Interface edits in a minibinder against an Fe-S metabolism associated protein

The target was an Fe-S metabolism associated domain-containing protein from Verrucomicrobiota.

Target sequence: MTELQQALIADLNLIENAQERLAIIVERARRSSAGEGGGQLAAHERHDSQLVAGCISQVWLSAELGPDGRCRFRCAADSPLVNGLVSLLCEFFSGCTPAEILACETEGCDPLAELGLLHGLSPTRRNGLAAVRARIFHFAQAQERHA

Starting minibinder, 71 residues: SMRERQERMLKLLSERMAGLAREEREAKARVAAGELSGEEEAAVRRAIKMYAESYALTRRVYKRIKAKHDA

All structures and binding effects described here were computed, not measured.

The first design combined R5->K, E15->Y and R16->P in the binder's first helix. R5 had rested against target A10, E15 had no lasting contact, and R16 had touched target E27 and R28, hydrogen-bonding to the E27 backbone. Predicted engagement of the target waned, and the starting sequence remained the incumbent. No reliable binding mode emerged. Proline may have distorted the helix, although its effect was not isolated.

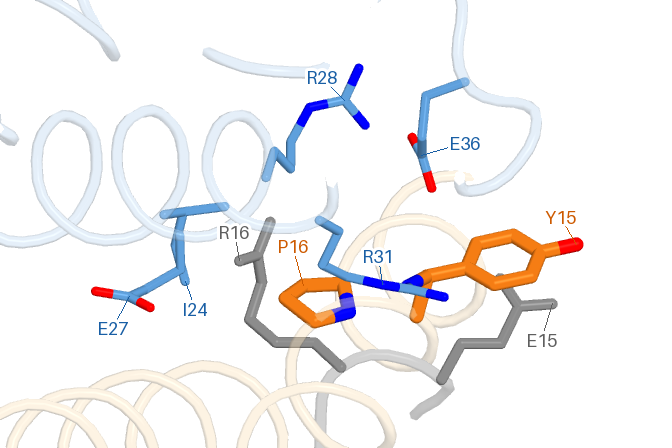
R16->P and E15->Y near target I24, E27, R28, R31 and E36, with old side chains gray, new ones orange and target residues blue. Dashes in these pictures mark polar contacts in a single prediction; some don't hold up in repeat predictions, and the text doesn't count them.

The second design carried M9->N, R16->D and R64->N. Binder M9 had lain against target D11 and L14, R16 against target E27 and R28, and R64 had formed a salt bridge with target E20. Introducing these edits brought a steep decline in predicted binding. The binder could not be placed with confidence, perhaps because a hydrophobic contact and a charge pair were removed together.

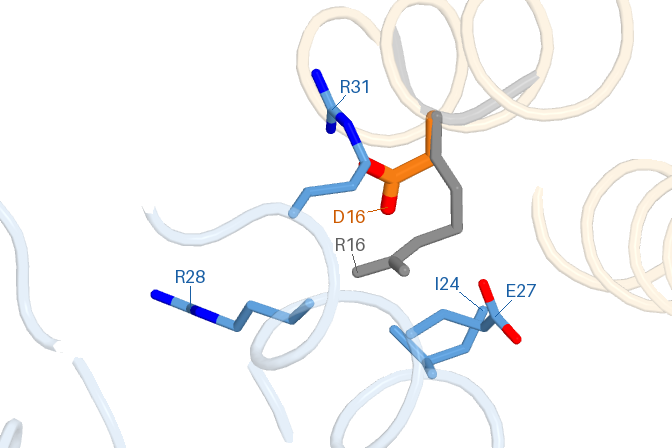
R16->D, overlaid on the incumbent's pose, with target I24, E27, R28 and R31.

Next came M9->Y, L20->W and V61->L. In the incumbent, M9 met target D11 and L14, L20 grazed target E27 and R30, and V61, on the second helix, sat against target I15 and E20. The variant performed far worse than the incumbent in the predictions. Its contacts were unresolved, but all three side chains grew, so crowding was a possible cause.

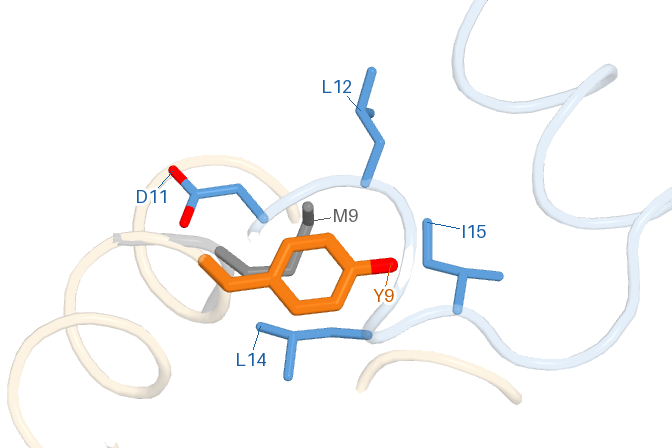
M9->Y, superimposed on the incumbent's pose, with target D11, L12, L14 and I15.

The fourth design joined L20->M, Y51->E and R60->H. Binder L20 had brushed target E27 and R30, Y51 had just reached target R30, and R60 had paired with target E20. The edits seemed to hurt predicted binding badly. No dependable pose was found. Trading away a positive charge and adding a negative one may have suited the target's acidic residues poorly.

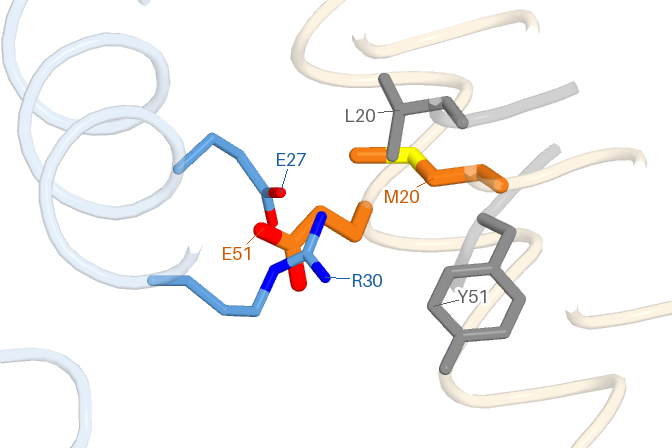
Y51->E and L20->M, overlaid on the incumbent's pose, with target E27 and R30.

Q6->F, T58->L and R64->Y were then tried together. Binder Q6 and T58 had made marginal contact with target L14 and I24, respectively, and R64 had bridged to target E20. The computed comparison gave the incumbent a large advantage. The variant's placement was uncertain, possibly because neutral tyrosine could not replace the arginine's charge pair.

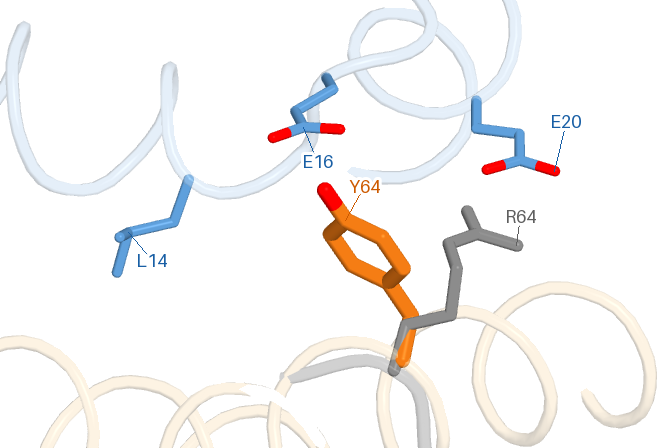
R64->Y, laid onto the incumbent's pose, with target L14, E16 and E20.

The sixth design comprised R5->E, L20->M and E23->H. Binder R5 had touched target A10, L20 had skimmed target E27 and R30, and E23 had no steady partner. The predictions pointed to a probable loss in affinity. They gave no trustworthy interface, though glutamate at binder position 5 might have been repelled by nearby target D11.

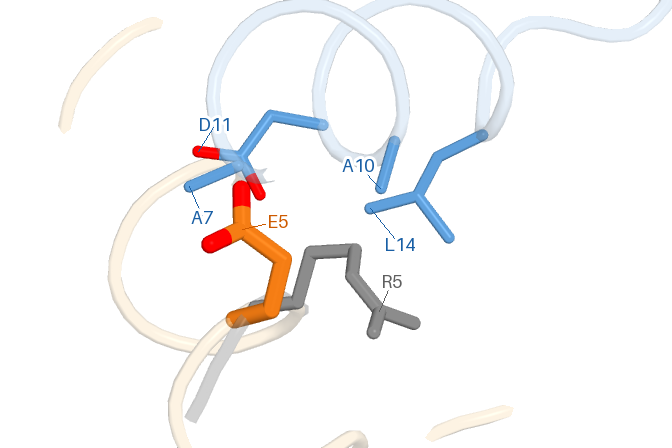
R5->E, overlaid on the incumbent's pose, with target A7, A10, D11 and L14.

The single edit I65->S replaced a second-helix residue that had leaned on target L14. Modelled engagement of the target weakened. The complex was no longer well defined, which suggested that small, polar serine could not cover the target leucine as isoleucine had.

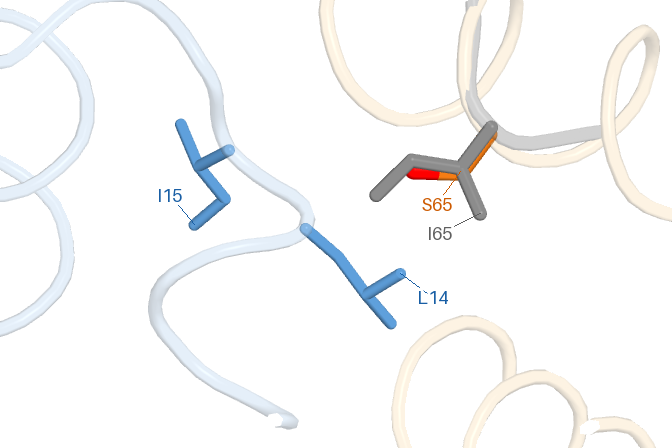
I65->S, superimposed on the incumbent's pose, with target L14 and I15.

L13->G removed a first-helix side chain that had no consistent target contact. Introducing it produced little shift in predicted binding, and it was not kept. G13 also lacked a partner, and binder R16 lost its hydrogen bond to the backbone of target E27. Neither that bond nor the leucine appeared essential in this background.

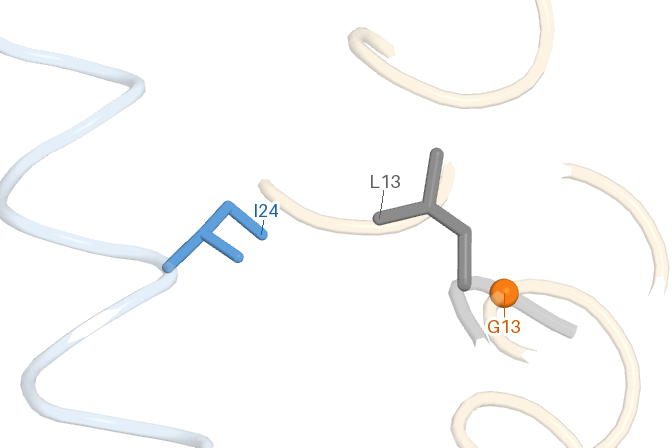
L13->G beside target I24.

Q6->F was then tested alone, replacing a binder glutamine that had only grazed target L14. The variant performed about on par with the incumbent in the computation and was set aside. F6 settled against target L14, and binder K68 added packing to its pairing with target E16. Phenylalanine was apparently tolerated, but the extra contacts brought no evident benefit.

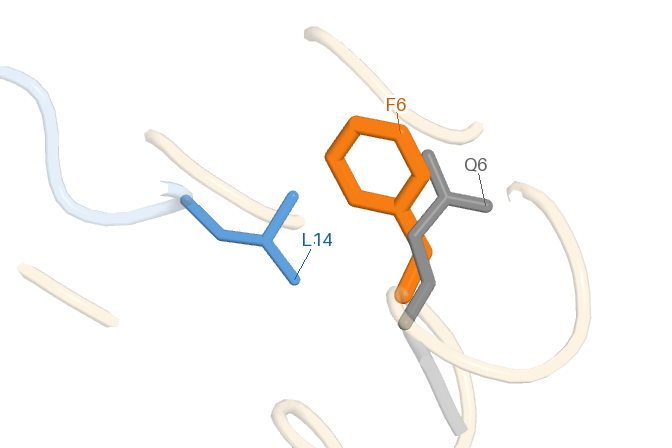
Q6->F beside target L14.

The tenth design combined M9->Y, A18->E and E23->D, all in the first helix. M9 had contacted target D11 and L14, whereas A18 and E23 had no stable contacts. The edits seemed to help predicted binding, and this design became the incumbent.

Y9 retained target D11 and L14 and reached target I15, while D23 formed a salt bridge with target R31. Binder R5 gained a hydrogen bond to the backbone of target A7, and K68 packed against target E16. However, binder R8 lost its bridge to target D11, and R16 lost its backbone hydrogen bond and sat close to the like charge of target R28. Wider nonpolar contact and the new charge pair may have outweighed these costs, but no single edit could be credited.

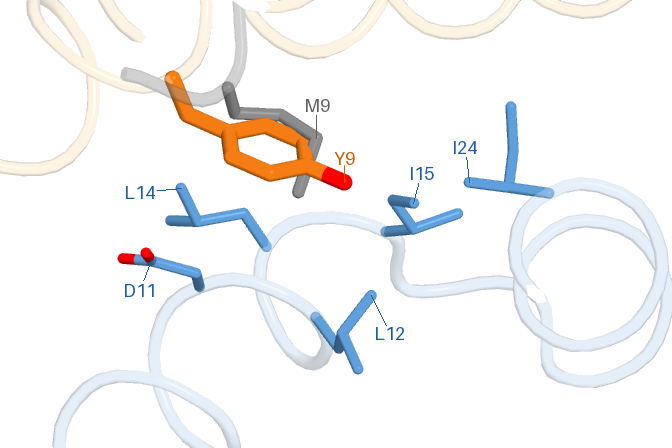
M9->Y among target D11, L12, L14, I15 and I24.

M2->Y, R5->K and S54->Y were made on this new incumbent. Binder M2 had brushed target L14, R5 had contacted target A7, A10, D11 and L14, and S54 had touched target E27 and hydrogen-bonded to target R30. In predicted binding, the advantage lay heavily with the incumbent. No convincing pose remained, and either the bulky tyrosines or the loss of arginine's contacts could have been responsible.

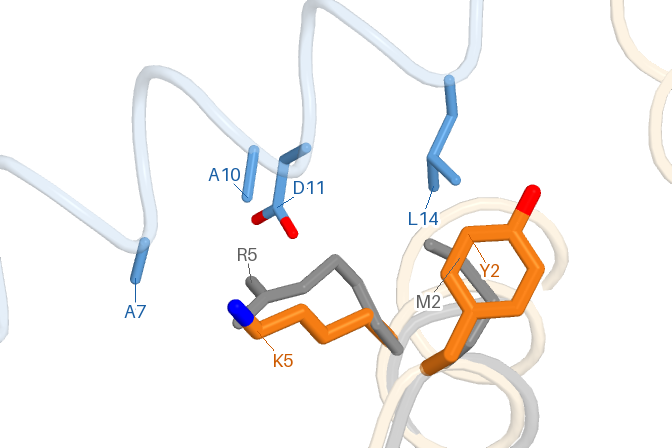
R5->K and M2->Y, overlaid on the incumbent's pose, with target A7, A10, D11 and L14.

R5->S was examined by itself. The binder arginine had bridged to target D11, hydrogen-bonded to the backbone of target A7 and lain along target A10 and L14. The computed result indicated a probable large loss in affinity. The binding mode became uncertain, implying that this incumbent depended on contacts that serine was too short to reproduce.

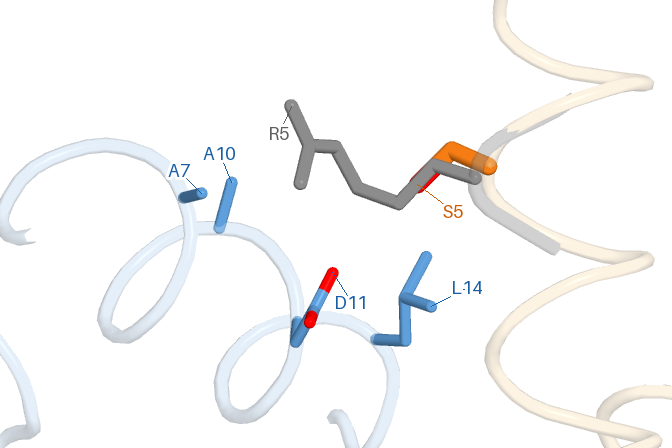
R5->S, laid onto the incumbent's pose, with target A7, A10, D11 and L14.

The thirteenth design carried R8->L, D23->L and R64->H. Binder R8 had no steady contact at this stage, while D23 and R64 had paired with target R31 and E20, respectively. Predicted engagement fell sharply. New contacts could not be assigned, but removing a salt bridge from each helix was a plausible explanation.

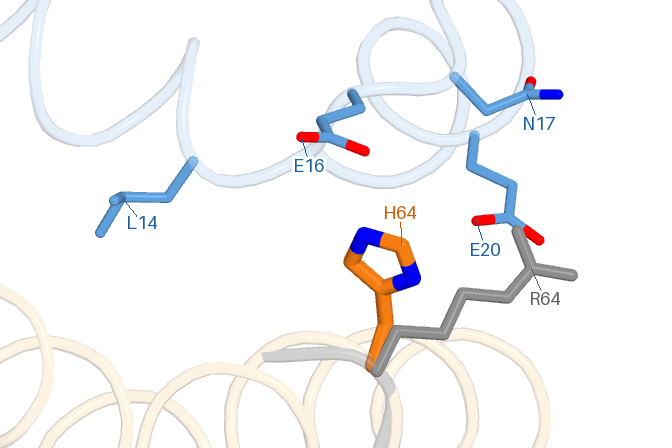
R64->H, overlaid on the incumbent's pose, with target L14, E16, N17 and E20.

Y9->W, L20->F and I65->R followed. Binder Y9 had covered target D11, L14 and I15, L20 had lightly touched target E27 and R31, and I65 had met target L14. Introducing the three edits gave a large decline in modelled binding. No reliable complex was obtained. A larger ring and a charged side chain may have fitted poorly around target L14.

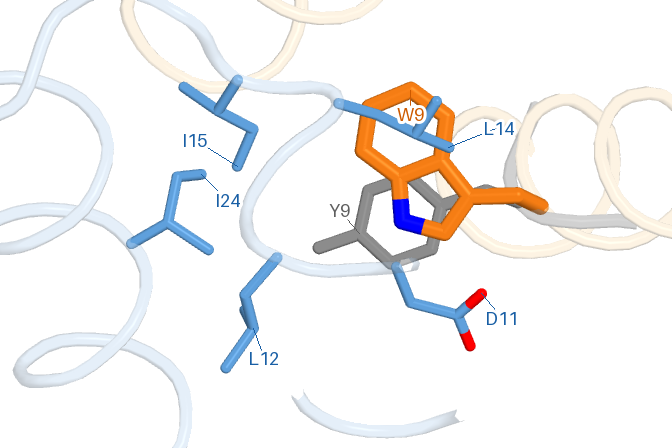
Y9->W, superimposed on the incumbent's pose, with target D11, L12, L14, I15 and I24.

The fifteenth design joined L20->F, D23->E and V61->G. Binder L20 had skimmed target E27 and R31, D23 had bridged to target R31, and V61 had nestled against target I15 and I24. The variant was predicted to perform much worse than the incumbent. Its pose was undetermined. Glycine could have left a cavity and loosened the second helix, although the other edits may have contributed.

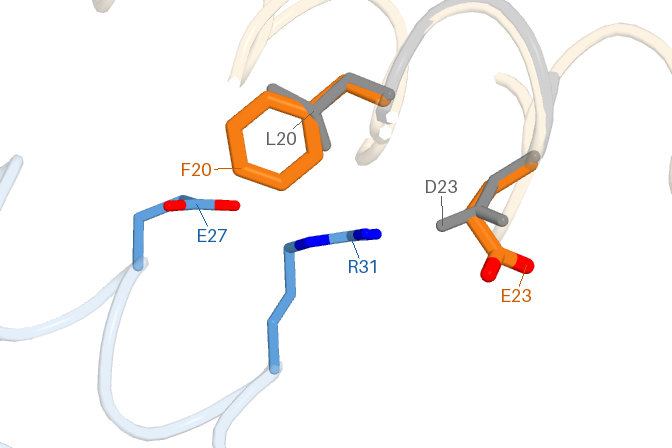
L20->F and D23->E, overlaid on the incumbent's pose, with target E27 and R31.

R16->M, R64->L and K68->H replaced three basic binder residues. R16 had lain against target R28 and near target R31, while R64 and K68 had formed salt bridges with target E20 and E16, respectively. The combination appeared to harm computed binding severely. It yielded no credible pose, and the loss of both second-helix charge pairs may have masked whatever methionine did.

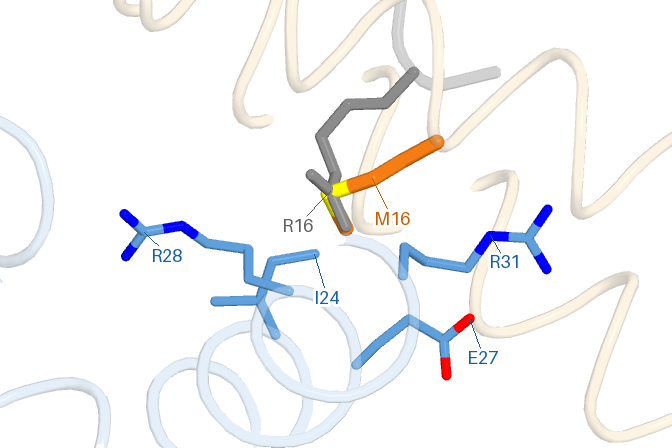
R16->M near target I24, E27, R28 and R31.

The seventeenth design comprised R16->K, L20->R and K68->R. Binder R16 had neighbored target R28 and R31, L20 had grazed target E27 and R31, and K68 had paired with target E16. The predicted comparison favored the incumbent by a wide margin. The interface was unresolved, but additional positive charge facing the target's arginines may have been repulsive.

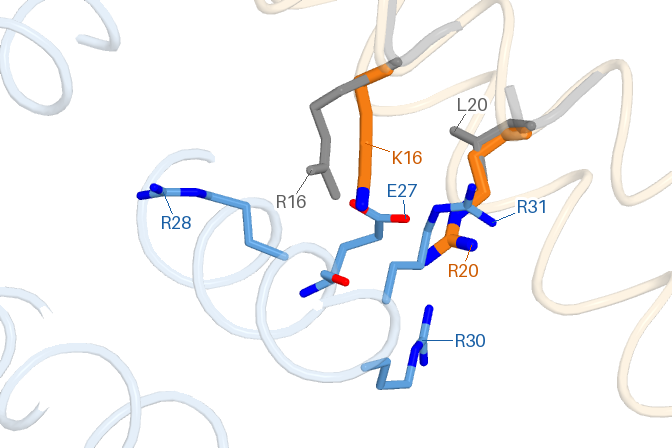
R16->K and L20->R, laid onto the incumbent's pose, with target E27, R28, R30 and R31.

R16->L was made alone, replacing the binder arginine that had lain against target R28 and near target R31. The predictions indicated a probable large gain in affinity, and the variant became the incumbent.

L16 packed against target E27 and R28. Binder L12 and L13 now met target R28 and I24, respectively, and R8 regained its bridge to target D11. Binder R5 lost its hydrogen bond to target A7, S54 its packing with target E27, and V61 its contact with target I24. Leucine probably relieved repulsion between arginines while fitting against the nonpolar stems of the target's charged side chains, letting the first helix seat more fully.

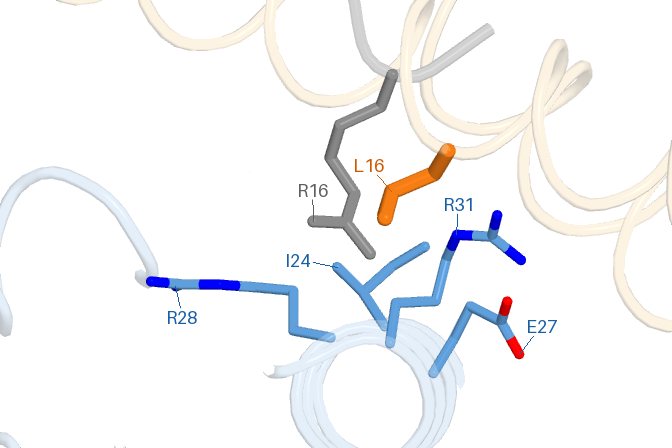
R16->L near target I24, E27, R28 and R31.

The nineteenth design added E4->A, R5->S and Y9->M. Binder E4 had no lasting contact. R5 had touched target A10 and L14 and bridged to target D11, while Y9 had covered target D11, L14 and I15 and hydrogen-bonded to target R28. Predicted engagement intensified, and all three edits were kept.

A4 still had no steady partner, S5 hydrogen-bonded to target D11, and M9 lay against target D11, L12 and I15. Binder Q6, R8 and L16 gained packing with target L14, D11 and I24, respectively. Slimmer side chains may have let the helix settle closer, though the edits were not separated. Because R5->S had been strongly unfavorable earlier, its effect seemingly depended on L16, on the accompanying edits, or on both.

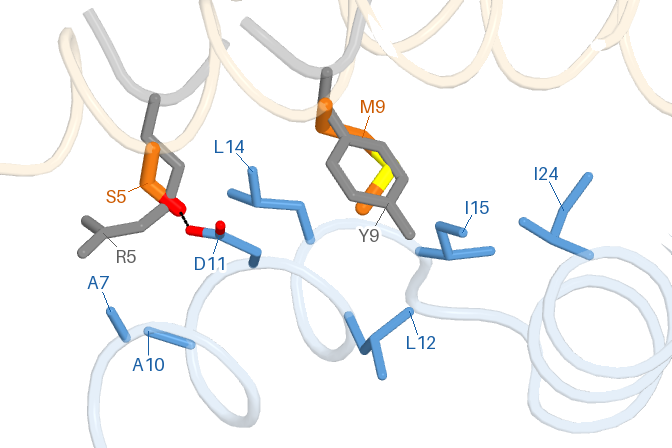
Y9->M and R5->S with target A7, A10, D11, L12, L14, I15 and I24.

This design was the best overall, with a confidently modelled interface and far better predicted binding than the start. It retained E4->A, R5->S, R16->L, A18->E and E23->D, with position 9 restored to methionine.

Final sequence: SMRASQERMLKLLSELMEGLARDEREAKARVAAGELSGEEEAAVRRAIKMYAESYALTRRVYKRIKAKHDA

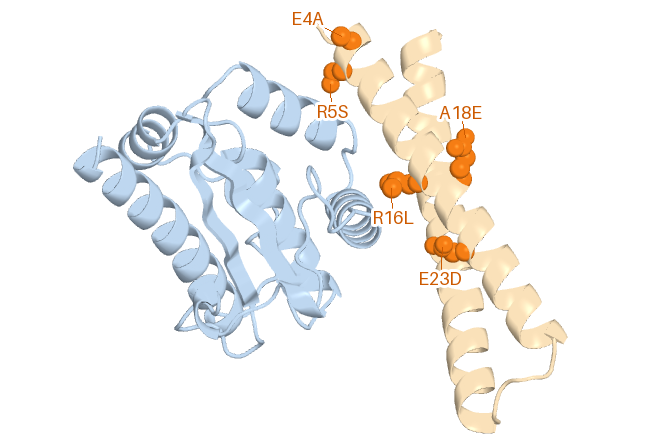
The final complex, with the target pale blue, the binder pale orange and side chains that differ from the start as orange spheres.

Overall, the predictions favored a nonpolar binding face bordered by complementary charges. The clearest preference was for leucine over arginine at binder position 16, opposite target I24, E27 and the neighboring arginines. Binder M9, L13, L57, T58, V61 and I65 covered the hydrophobic patch formed by target L12, L14, I15, A23 and I24, with isoleucine preferred to serine at position 65. At the border, basic binder residues R8, R64 and K68 paired with target D11, E20 and E16, respectively, and acidic D23 paired with target R30 and R31, although none of these positions was edited alone. Binder position 5 suited a polar partner for target D11, either arginine or serine depending on the surrounding sequence. The predictions argued against positive charge facing target R28 and R31 and, less certainly because the edits came in groups, against removing the salt bridges or placing proline or glycine at helical contact positions.